# A nanobody interface on cysteine dioxygenase

A phenylalanine in a helix, next to an aspartate and a methionine, marks this site on a Flavobacteriaceae cysteine dioxygenase. The binder is a nanobody (VHH). All structures and binding effects described here are computed, and none is measured.

Target sequence, possibly a single domain: MNSTKIPQDPVQTLSELISVLDEEERANYTTILKSLNLPITEFEKYATWSNTCYTRNCIVENENFELILICWENEQSTPVHDHGGEECWVRFLKGEFKENIYKENDEGQLDIVKTTRTQSGDISYMVDFMGYHNLENLSNKRSMSLHLYAKPIKDCNVYDVKRNKFVRKELSYDTLEGIQQTKTKKTKKSICLN

Starting nanobody: EVQLVESGGGLVQTGDSLRLSCAASGSTSPIDSAAWFRQAPGKQRELVARVRSSGSTRYADFAKVRFTISRDTAKQTVYLQMSSLRPEDTAVYYCAVDIDFQAYWGQGTQVTVSS

A model of the two together, with the target as the first chain:
């Protein structure tokens, strides 16, 4: 693993974050995300909300990574899923979350191997080979999380509880375009199954 | 303290084979899942292959036919058998492992494939 190259100054804007991610190697992404000191208002201009499912709001997508703001009404959660073979970082921006990590046991069933209660500022890192997870908004209010994927994830495996097996699902954005003055096209629904 | 020791890299000619090894030490817990990544100059690191605790494997498209990931849990070691090497396989190859749900990365081993 390369030595860490941390910016001398903390990242202060989303534009700075995107520039640093464009320039740096993936080995440095955890450190970059830990150094964020952005006011929540930097993210709120990308936020959209839905009572039926969390929203996926793409701030930027390119060949090397995608940066997505996920906005959660109270009690919203993801199904259990993987990350399509990629490295994934989640910075929890606002609110409290529960993250469960799952692995297959010897009988092919999913067992929870770790449960974490997260707060604003926490970072979760997961490489796809490590297993599966789900996220649940524990706040009695709106929460926000910032998701960085090492490549745009077009589909992933989502666990179908009733059939006791994974199914492949296409992913889509609820909004697309990281700049506020560019109108966001309505996209296909998130992978929300509930 | 967990340490990963990667070995088996080097300079070879087009068409040659290499076997990369990644041995974990300093932990009483076994390797659960593992992967090999590679990073060519000027590019981001990319998945080559991974193996989960179930034994299930996944390969990048460029690796599906020519490379095989395996592990020996008794030796706490992960392998990448590479055959029919090409110049575009030139990269630093990194081992990544999951022990007690913590990711560990090796420091990398250089593979250089000449024409």
């Amino acid at each position: 693993m390369n030595s860490t190259k941390i910016p001398q100054d903390p990242v202060q804007t989303l534009s700075e974050l995107i520039s640093v991610l464009d320039e740096e190697e993936r080995a440095n992404y955890t450190t970059i995300l830990k150094s964020l000191n952005l006011p929540i208002t930097e993210f709120e201009k990308y936020a959209t909300w839905s009572n039926t499912c969390y929203t996926r709001n793409c701030i930027v997508e390119n060949e090397n990574f995608e940066l997505i703001l996920i906005c959660w009404e109270n009690e919203q959660s993801t199904p259990v899923h993987d990350h399509g073979g990629e490295e994934c970082w989640v910075r929890f921006l606002k609110g409290e979350f529960k993250e469960n990590i799952y692995k297959e046991n010897d009988e092919g069933q999913l067992d929870i191997v770790k449960t974490t209660r997260t707060q604003s500022g926490d970072i979760s890192y997961m490489v796809d080979f490590m297993g599966y997870h789900n996220l649940e908004n524990l706040s009695n209010k709106r929460s926000m999380s910032l998701h960085l994927y090492a490549k745009p994830i077009k589909d992933c495996n989502v666990y179908d509880v009733k059939r006791n097996k994974f199914v492949r699902k296409e992913l889509s954005y609820d909004t697309l375009e990281g700049i506020q003055q560019t109108k966001t096209k309505k996209t296909k629904k998130s992978i929300c199954l509930n | 303290e967990v340490q990963l020791v990667e070995s088996g890299g080097g300079l070879v000619q087009t068409g040659d084979s290499l076997r990369l090894s990644c041995a974990a030490s300093g932990s009483t817990s076994p390797i659960d899942s593992a992967a090999w990544f590679r990073q060519a100059p000027g590019k981001q690191r990319e998945l080559v292959a991974r193996v989960r605790s179930s034994g299930s494997t996944r390969y990048a498209d460029f690796a599906k036919v020519r490379f095989t990931i395996s592990r020996d849990t008794a030796k706490q070691t992960v392998y990448l058998q590479m055959s029919s090497l090409r110049p575009e396989d030139t990269a630093v190859y990194y081992c990544a492992v999951d022990i007690d749900f913590q990711a560990y990365w090796g420091q990398g081993t250089q593979v250089t494939v000449s024409s």

Numbering runs sequentially along each chain, without an antibody scheme. The phenylalanine is the target's F129, initially surrounded by the binder's S33, A35, F37, R50, A96 and D98. Nearby, binder arginines pair with target D128, and binder aspartates with target K103. Each round mutates the binder and compares it with the baseline, the best design so far.

## The charged rim at D128 and K103

Round 1 changes R to T at position 58, which is expected to hurt. This CDR2 arginine forms a salt bridge with target D128, despite lying near the like-charged target R168. Threonine makes no lasting contact. Binder R50 picks up a bridge to D128, but framework Q44 loses its hold on target E24 to R26, so the cost may extend beyond the mutated site.

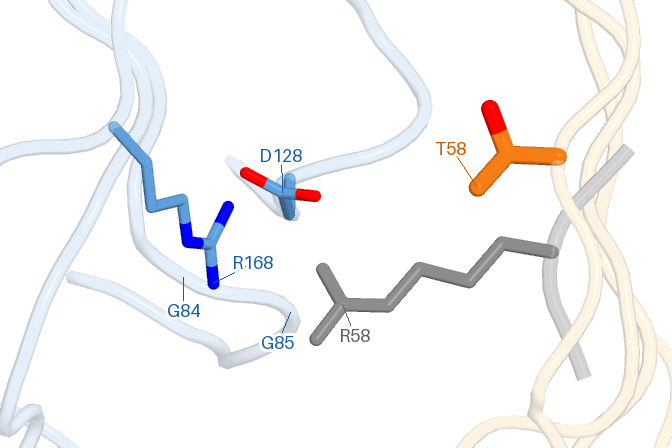
R to T at position 58 near target D128 and R168, with the old side chain gray, the new one orange and target residues blue. Each close-up shows one of several predicted models, with close polar atoms joined by dashes; the description keeps to bonds found in a majority of the models.

Round 2 combines S to Y at position 53 with F to M at position 101, and the pair is predicted to be tolerated. In CDR2, serine only grazes target E104, whereas tyrosine lies against K103 and E104 and hydrogen-bonds to the E104 backbone. In CDR3, methionine keeps phenylalanine's contact with target K103 and adds I101, V113 and K114. The extra contact brings no clear gain, and the baseline stays.

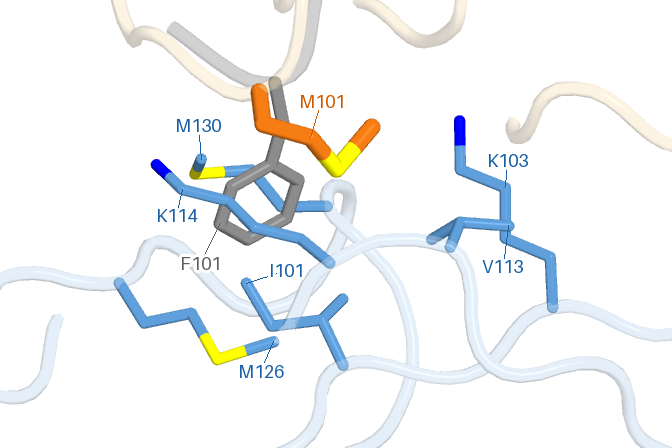
F to M at position 101, with target I101, K103, V113 and K114.

In round 3, D to S at position 32 leaves predicted binding about the same and is not kept. The CDR1 aspartate's salt bridge and packing with target K103 give way to a hydrogen bond. A neutral polar partner may suffice because binder D98 still offsets the lysine's charge.

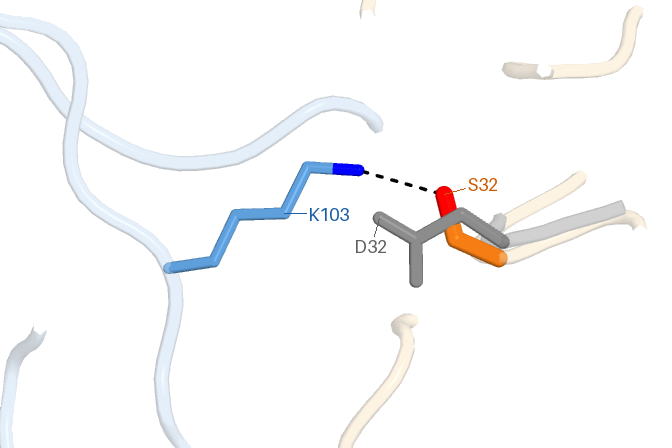
D to S at position 32, beside target K103.

Round 4 makes R to Y at position 52 and D to Q at position 98, and the design is far less likely to bind, by the model. In the baseline, CDR2's R52 bridges to target D128 and hydrogen-bonds to its backbone and to Y132. CDR3's D98 bridges to target K103 and rests on F129 and M130. The mutant cannot be placed reliably. Losing charge pairs on both sides of F129 is a plausible cause, though neither mutation can be singled out.

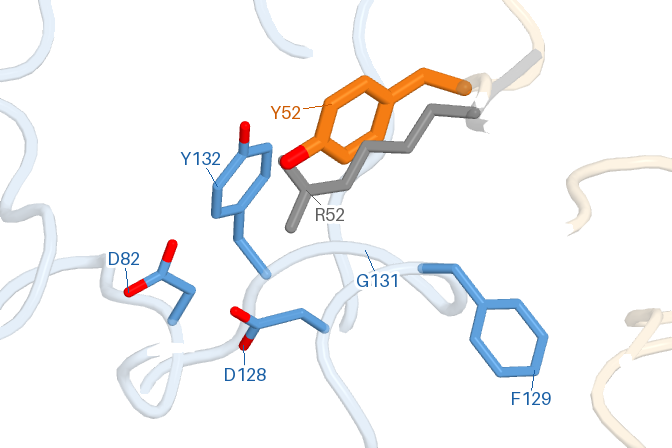
R to Y at position 52, with target D82, D128, F129 and Y132.

## CDR3 along the target's strands

Round 5 changes F to N at position 101, which is predicted to be advantageous. Phenylalanine simply leans on target K103. Asparagine hydrogen-bonds to that lysine and to the backbone of target V113, and touches K114. This lysine-lined edge may suit a compact side chain better than an aromatic ring. N101 joins the baseline.

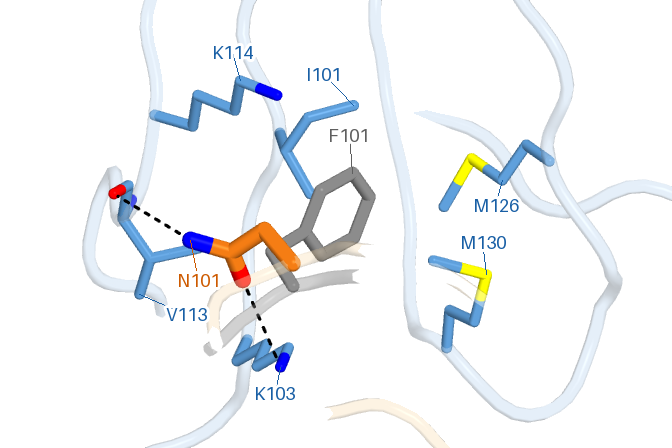
F to N at position 101, with target K103, V113 and K114.

Round 6 pairs D to G at position 98 with A to P at position 103, with little predicted effect. Proline sits against target Y125 and M130, as alanine does. Glycine gives up the bridge to target K103 and only brushes F129 and M130. That bridge is thus dispensable in this combination, although proline could be compensating by stiffening CDR3. Neither mutation is retained.

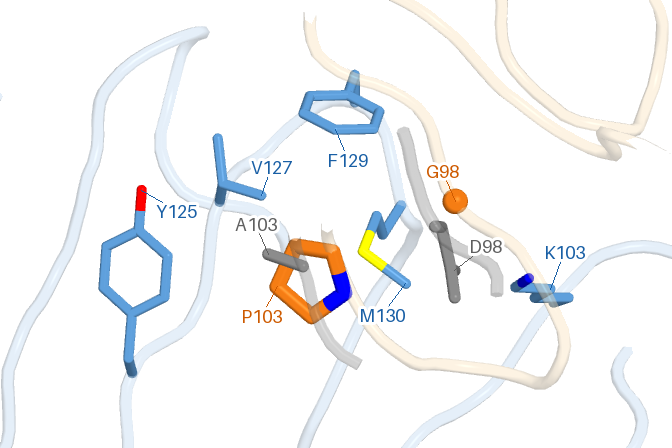
D to G at position 98 and A to P at position 103, with target K103, Y125, F129 and M130.

## Around F129 and its neighbours

Round 7 brings S to G at position 33 and S to A at position 53, and together they are expected to help. S33, in CDR1, presses on target F129 and hydrogen-bonds to its backbone, while glycine hardly reaches it. Position 53 stays at the fringe of target K103, and binder R50 gains a salt bridge to D128. Glycine may let F129 settle more comfortably, but the two effects cannot be separated. Both mutations enter the baseline.

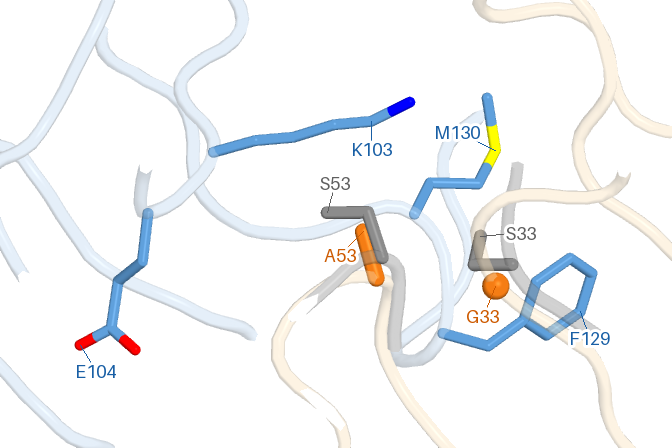
S to G at position 33 and S to A at position 53, with target K103, E104 and F129.

Round 8 tries A to V at position 35 and A to V at position 53, a pair predicted to be severely damaging. V35, in CDR1, meets target F129 just as alanine does, and V53 makes fuller contact with target K103. In the binder's framework, F37 loses target V127, and Q44 and R45 lose packing on R26 and A27. The branched side chains may crowd the interface and loosen these distant contacts.

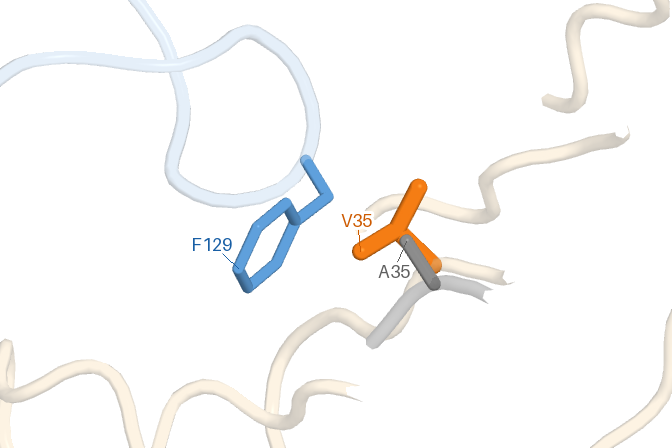
A to V at position 35, next to target F129.

In round 9, G to A at position 33 with D to N at position 98 is expected to hurt badly. Alanine restores contact with target F129. Asparagine stays against F129 and M130 but has no charge to pair with target K103, and binder N101 also loses its hydrogen bond to that lysine. Crowding at F129, weaker pairing with K103, or both could be responsible.

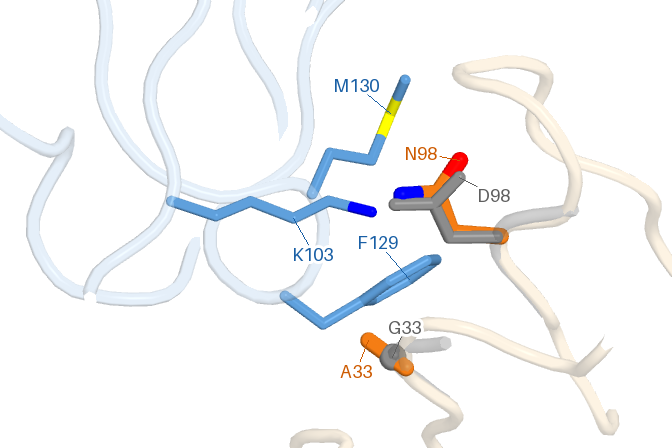
G to A at position 33 and D to N at position 98, with target K103, F129 and M130.

Round 10 makes G to V at position 33 and V to I at position 51, leaving the design less likely to bind, by the model. V33 pushes against target F129, while position 51 in CDR2 goes from a faint touch on F129 to no stable contact. The nanobody shifts, and its Q44 loses target E24 and E25. The shift would fit a shortage of room at position 33, though I51 may contribute.

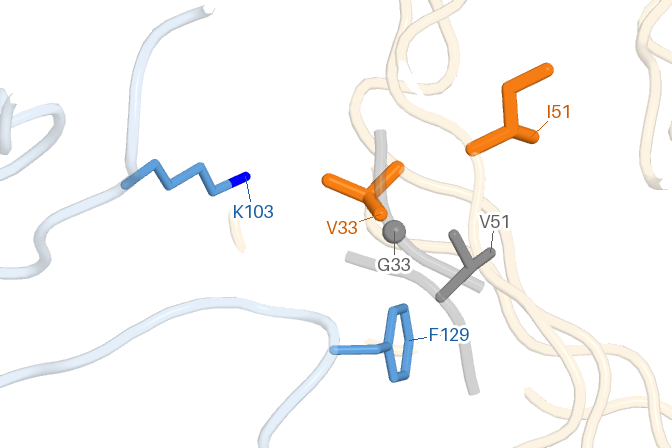
G to V at position 33 and V to I at position 51, with target K103 and F129.

Round 11 changes S to R at position 54 and is predicted to be neutral. This CDR2 serine touches target E104, and arginine extends the contact to N105. No salt bridge forms with the glutamate, which may be why the added charge gains nothing. The baseline keeps serine.

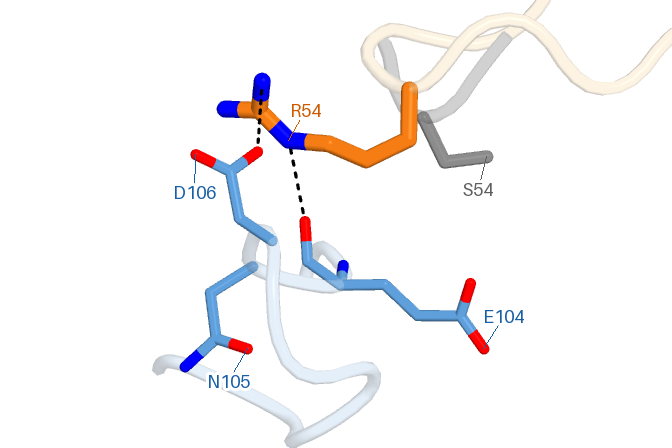
S to R at position 54, with target E104, N105 and D106.

Round 12 makes D to Q at position 98 alone, and it is predicted to be damaging. Glutamine still covers target F129 and M130, but the bridge to K103 disappears, as does binder N101's hydrogen bond to it. Given that glycine is tolerated in round 6, the problem may be filling this space without supplying a negative charge.

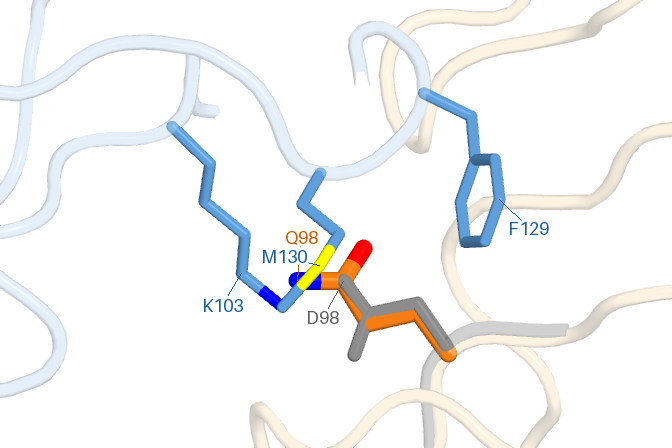
D to Q at position 98, with target K103, F129 and M130.

With G to V at position 33 and A to K at position 103, round 13 is far less likely to bind, by the model. The baseline's G33 leaves room beside target F129, and its A103 lies against target Y125. The mutant has no dependable placement, so its contacts are unknown. A long, charged lysine probably suits that nonpolar patch poorly, but valine may share the blame.

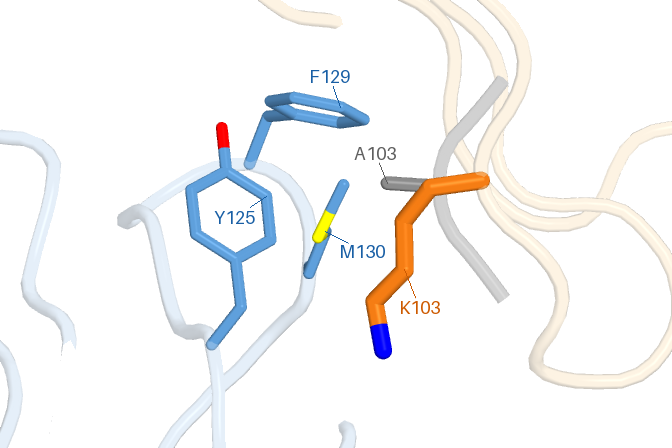
A to K at position 103, with target Y125, F129 and M130.

Round 14 changes G to D at position 33, which is expected to hurt. Unlike glycine, aspartate bears on target F129 and forms a salt bridge with K103. However, binder D32 loses its own bridge to that lysine, the nanobody shifts, and Q44 again leaves target E24 and E25. This single mutation supports the inference that space here is worth more than added contact.

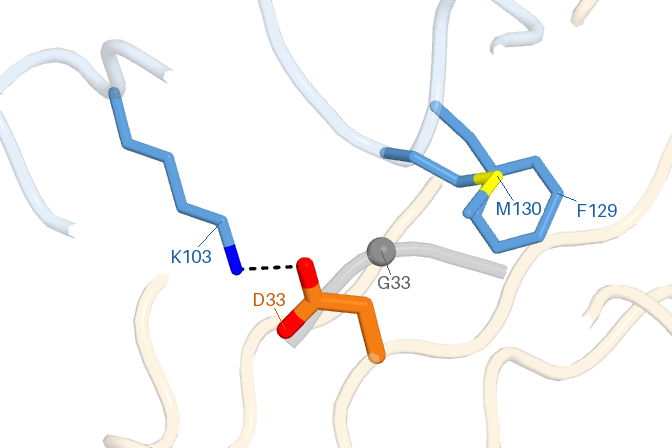
G to D at position 33, with target K103, F129 and M130.

## The CDR2 and CDR3 flanks

Round 15 combines R to A at position 58 with N to A at position 101, and the result is more likely to bind, by the model. R58 by now lacks its bridge to target D128, instead contacting G84 and G85 while still near R168. A58 makes no persistent contact. A101 gives up the hydrogen bonds to target K103 and V113 but still touches K114.

The lost contacts do not explain the gain. Removing the repulsion from R168 may pay off once R58 has no salt bridge to lose, unlike in round 1, but neither mutation is tested alone. Both join the baseline.

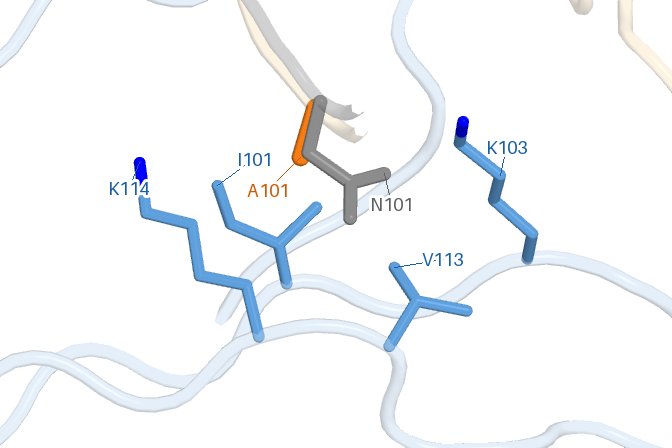
N to A at position 101, with target K103, V113 and K114.

Round 16 introduces D to W at position 32 and D to R at position 98, with a heavily damaging predicted effect. Both aspartates bridge to target K103 in the baseline. Tryptophan instead lies against K103 and V113, while arginine keeps contact with F129 and M130 and hydrogen-bonds to the M130 backbone. The lysine is left without either acid and gains a positive neighbour, which probably outweighs the new contacts.

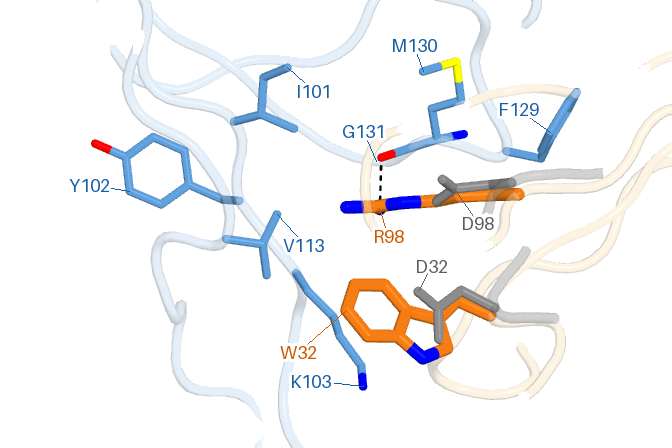
D to W at position 32 and D to R at position 98, with target K103, V113, F129 and M130.

In round 17, R to M at position 52 and A to W at position 101 are expected to hurt greatly. R52 now bridges to target D82 and D128 and hydrogen-bonds to Y132 and the D128 backbone. Methionine touches D128, F129, G131 and Y132 but makes none of these polar interactions. Tryptophan spreads from target K114 onto I101, M126 and M130. The lost arginine network is a likely cause, though tryptophan's bulk may also matter.

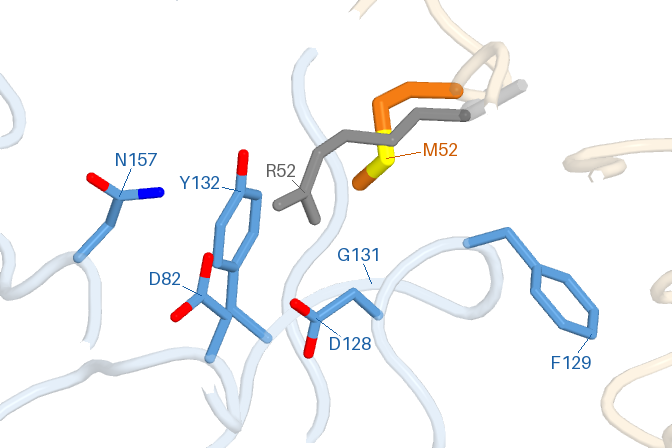
R to M at position 52, with target D82, D128, F129 and Y132.

## The resulting interface

The best design comes from round 15 and carries G33, A53, A58 and A101. By the model, it is far more likely to bind than the starting nanobody, and its interface is predicted with confidence.

Final nanobody: EVQLVESGGGLVQTGDSLRLSCAASGSTSPIDGAAWFRQAPGKQRELVARVRASGSTAYADFAKVRFTISRDTAKQTVYLQMSSLRPEDTAVYYCAVDIDAQAYWGQGTQVTVSS

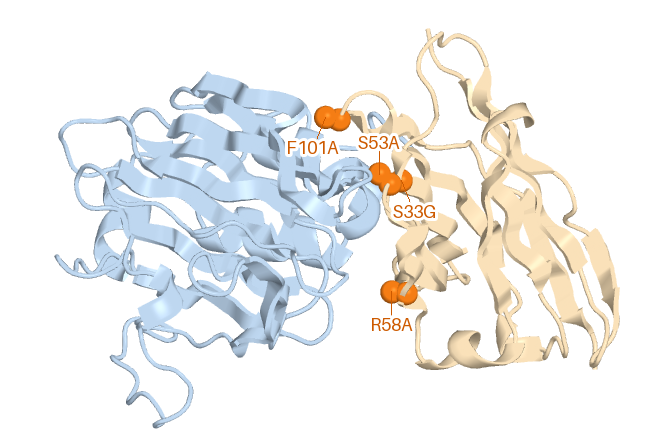
The whole final complex, with the target pale blue, the binder pale orange and side chains that differ from the start as orange spheres.

## What this target wants

The predictions favor an uncrowded seat for target F129, lined by binder A35, R50, A96 and D98, with glycine at position 33. Small nonpolar A103 suits target Y125 and M130, and proline is tolerated there alongside G98.

Around this seat, they favor complementary charges: R52 for target D82 and D128, and D98 for target K103, supported by aspartate or serine at position 32. At the flanks, small residues at positions 53 and 101 do well, and R58 can go in combination with A101. The unmutated framework supplies the rest, with Q44 and R45 holding target E24 to A27, and F37, R45 and W105 meeting E87.

The designs predicted to fare worst add bulk beside F129, replace R52, put an amide or arginine at position 98, or place lysine at position 103, though most of this evidence comes from paired mutations. Extra contact is not in itself favored, since every mutation in the final design makes a side chain smaller.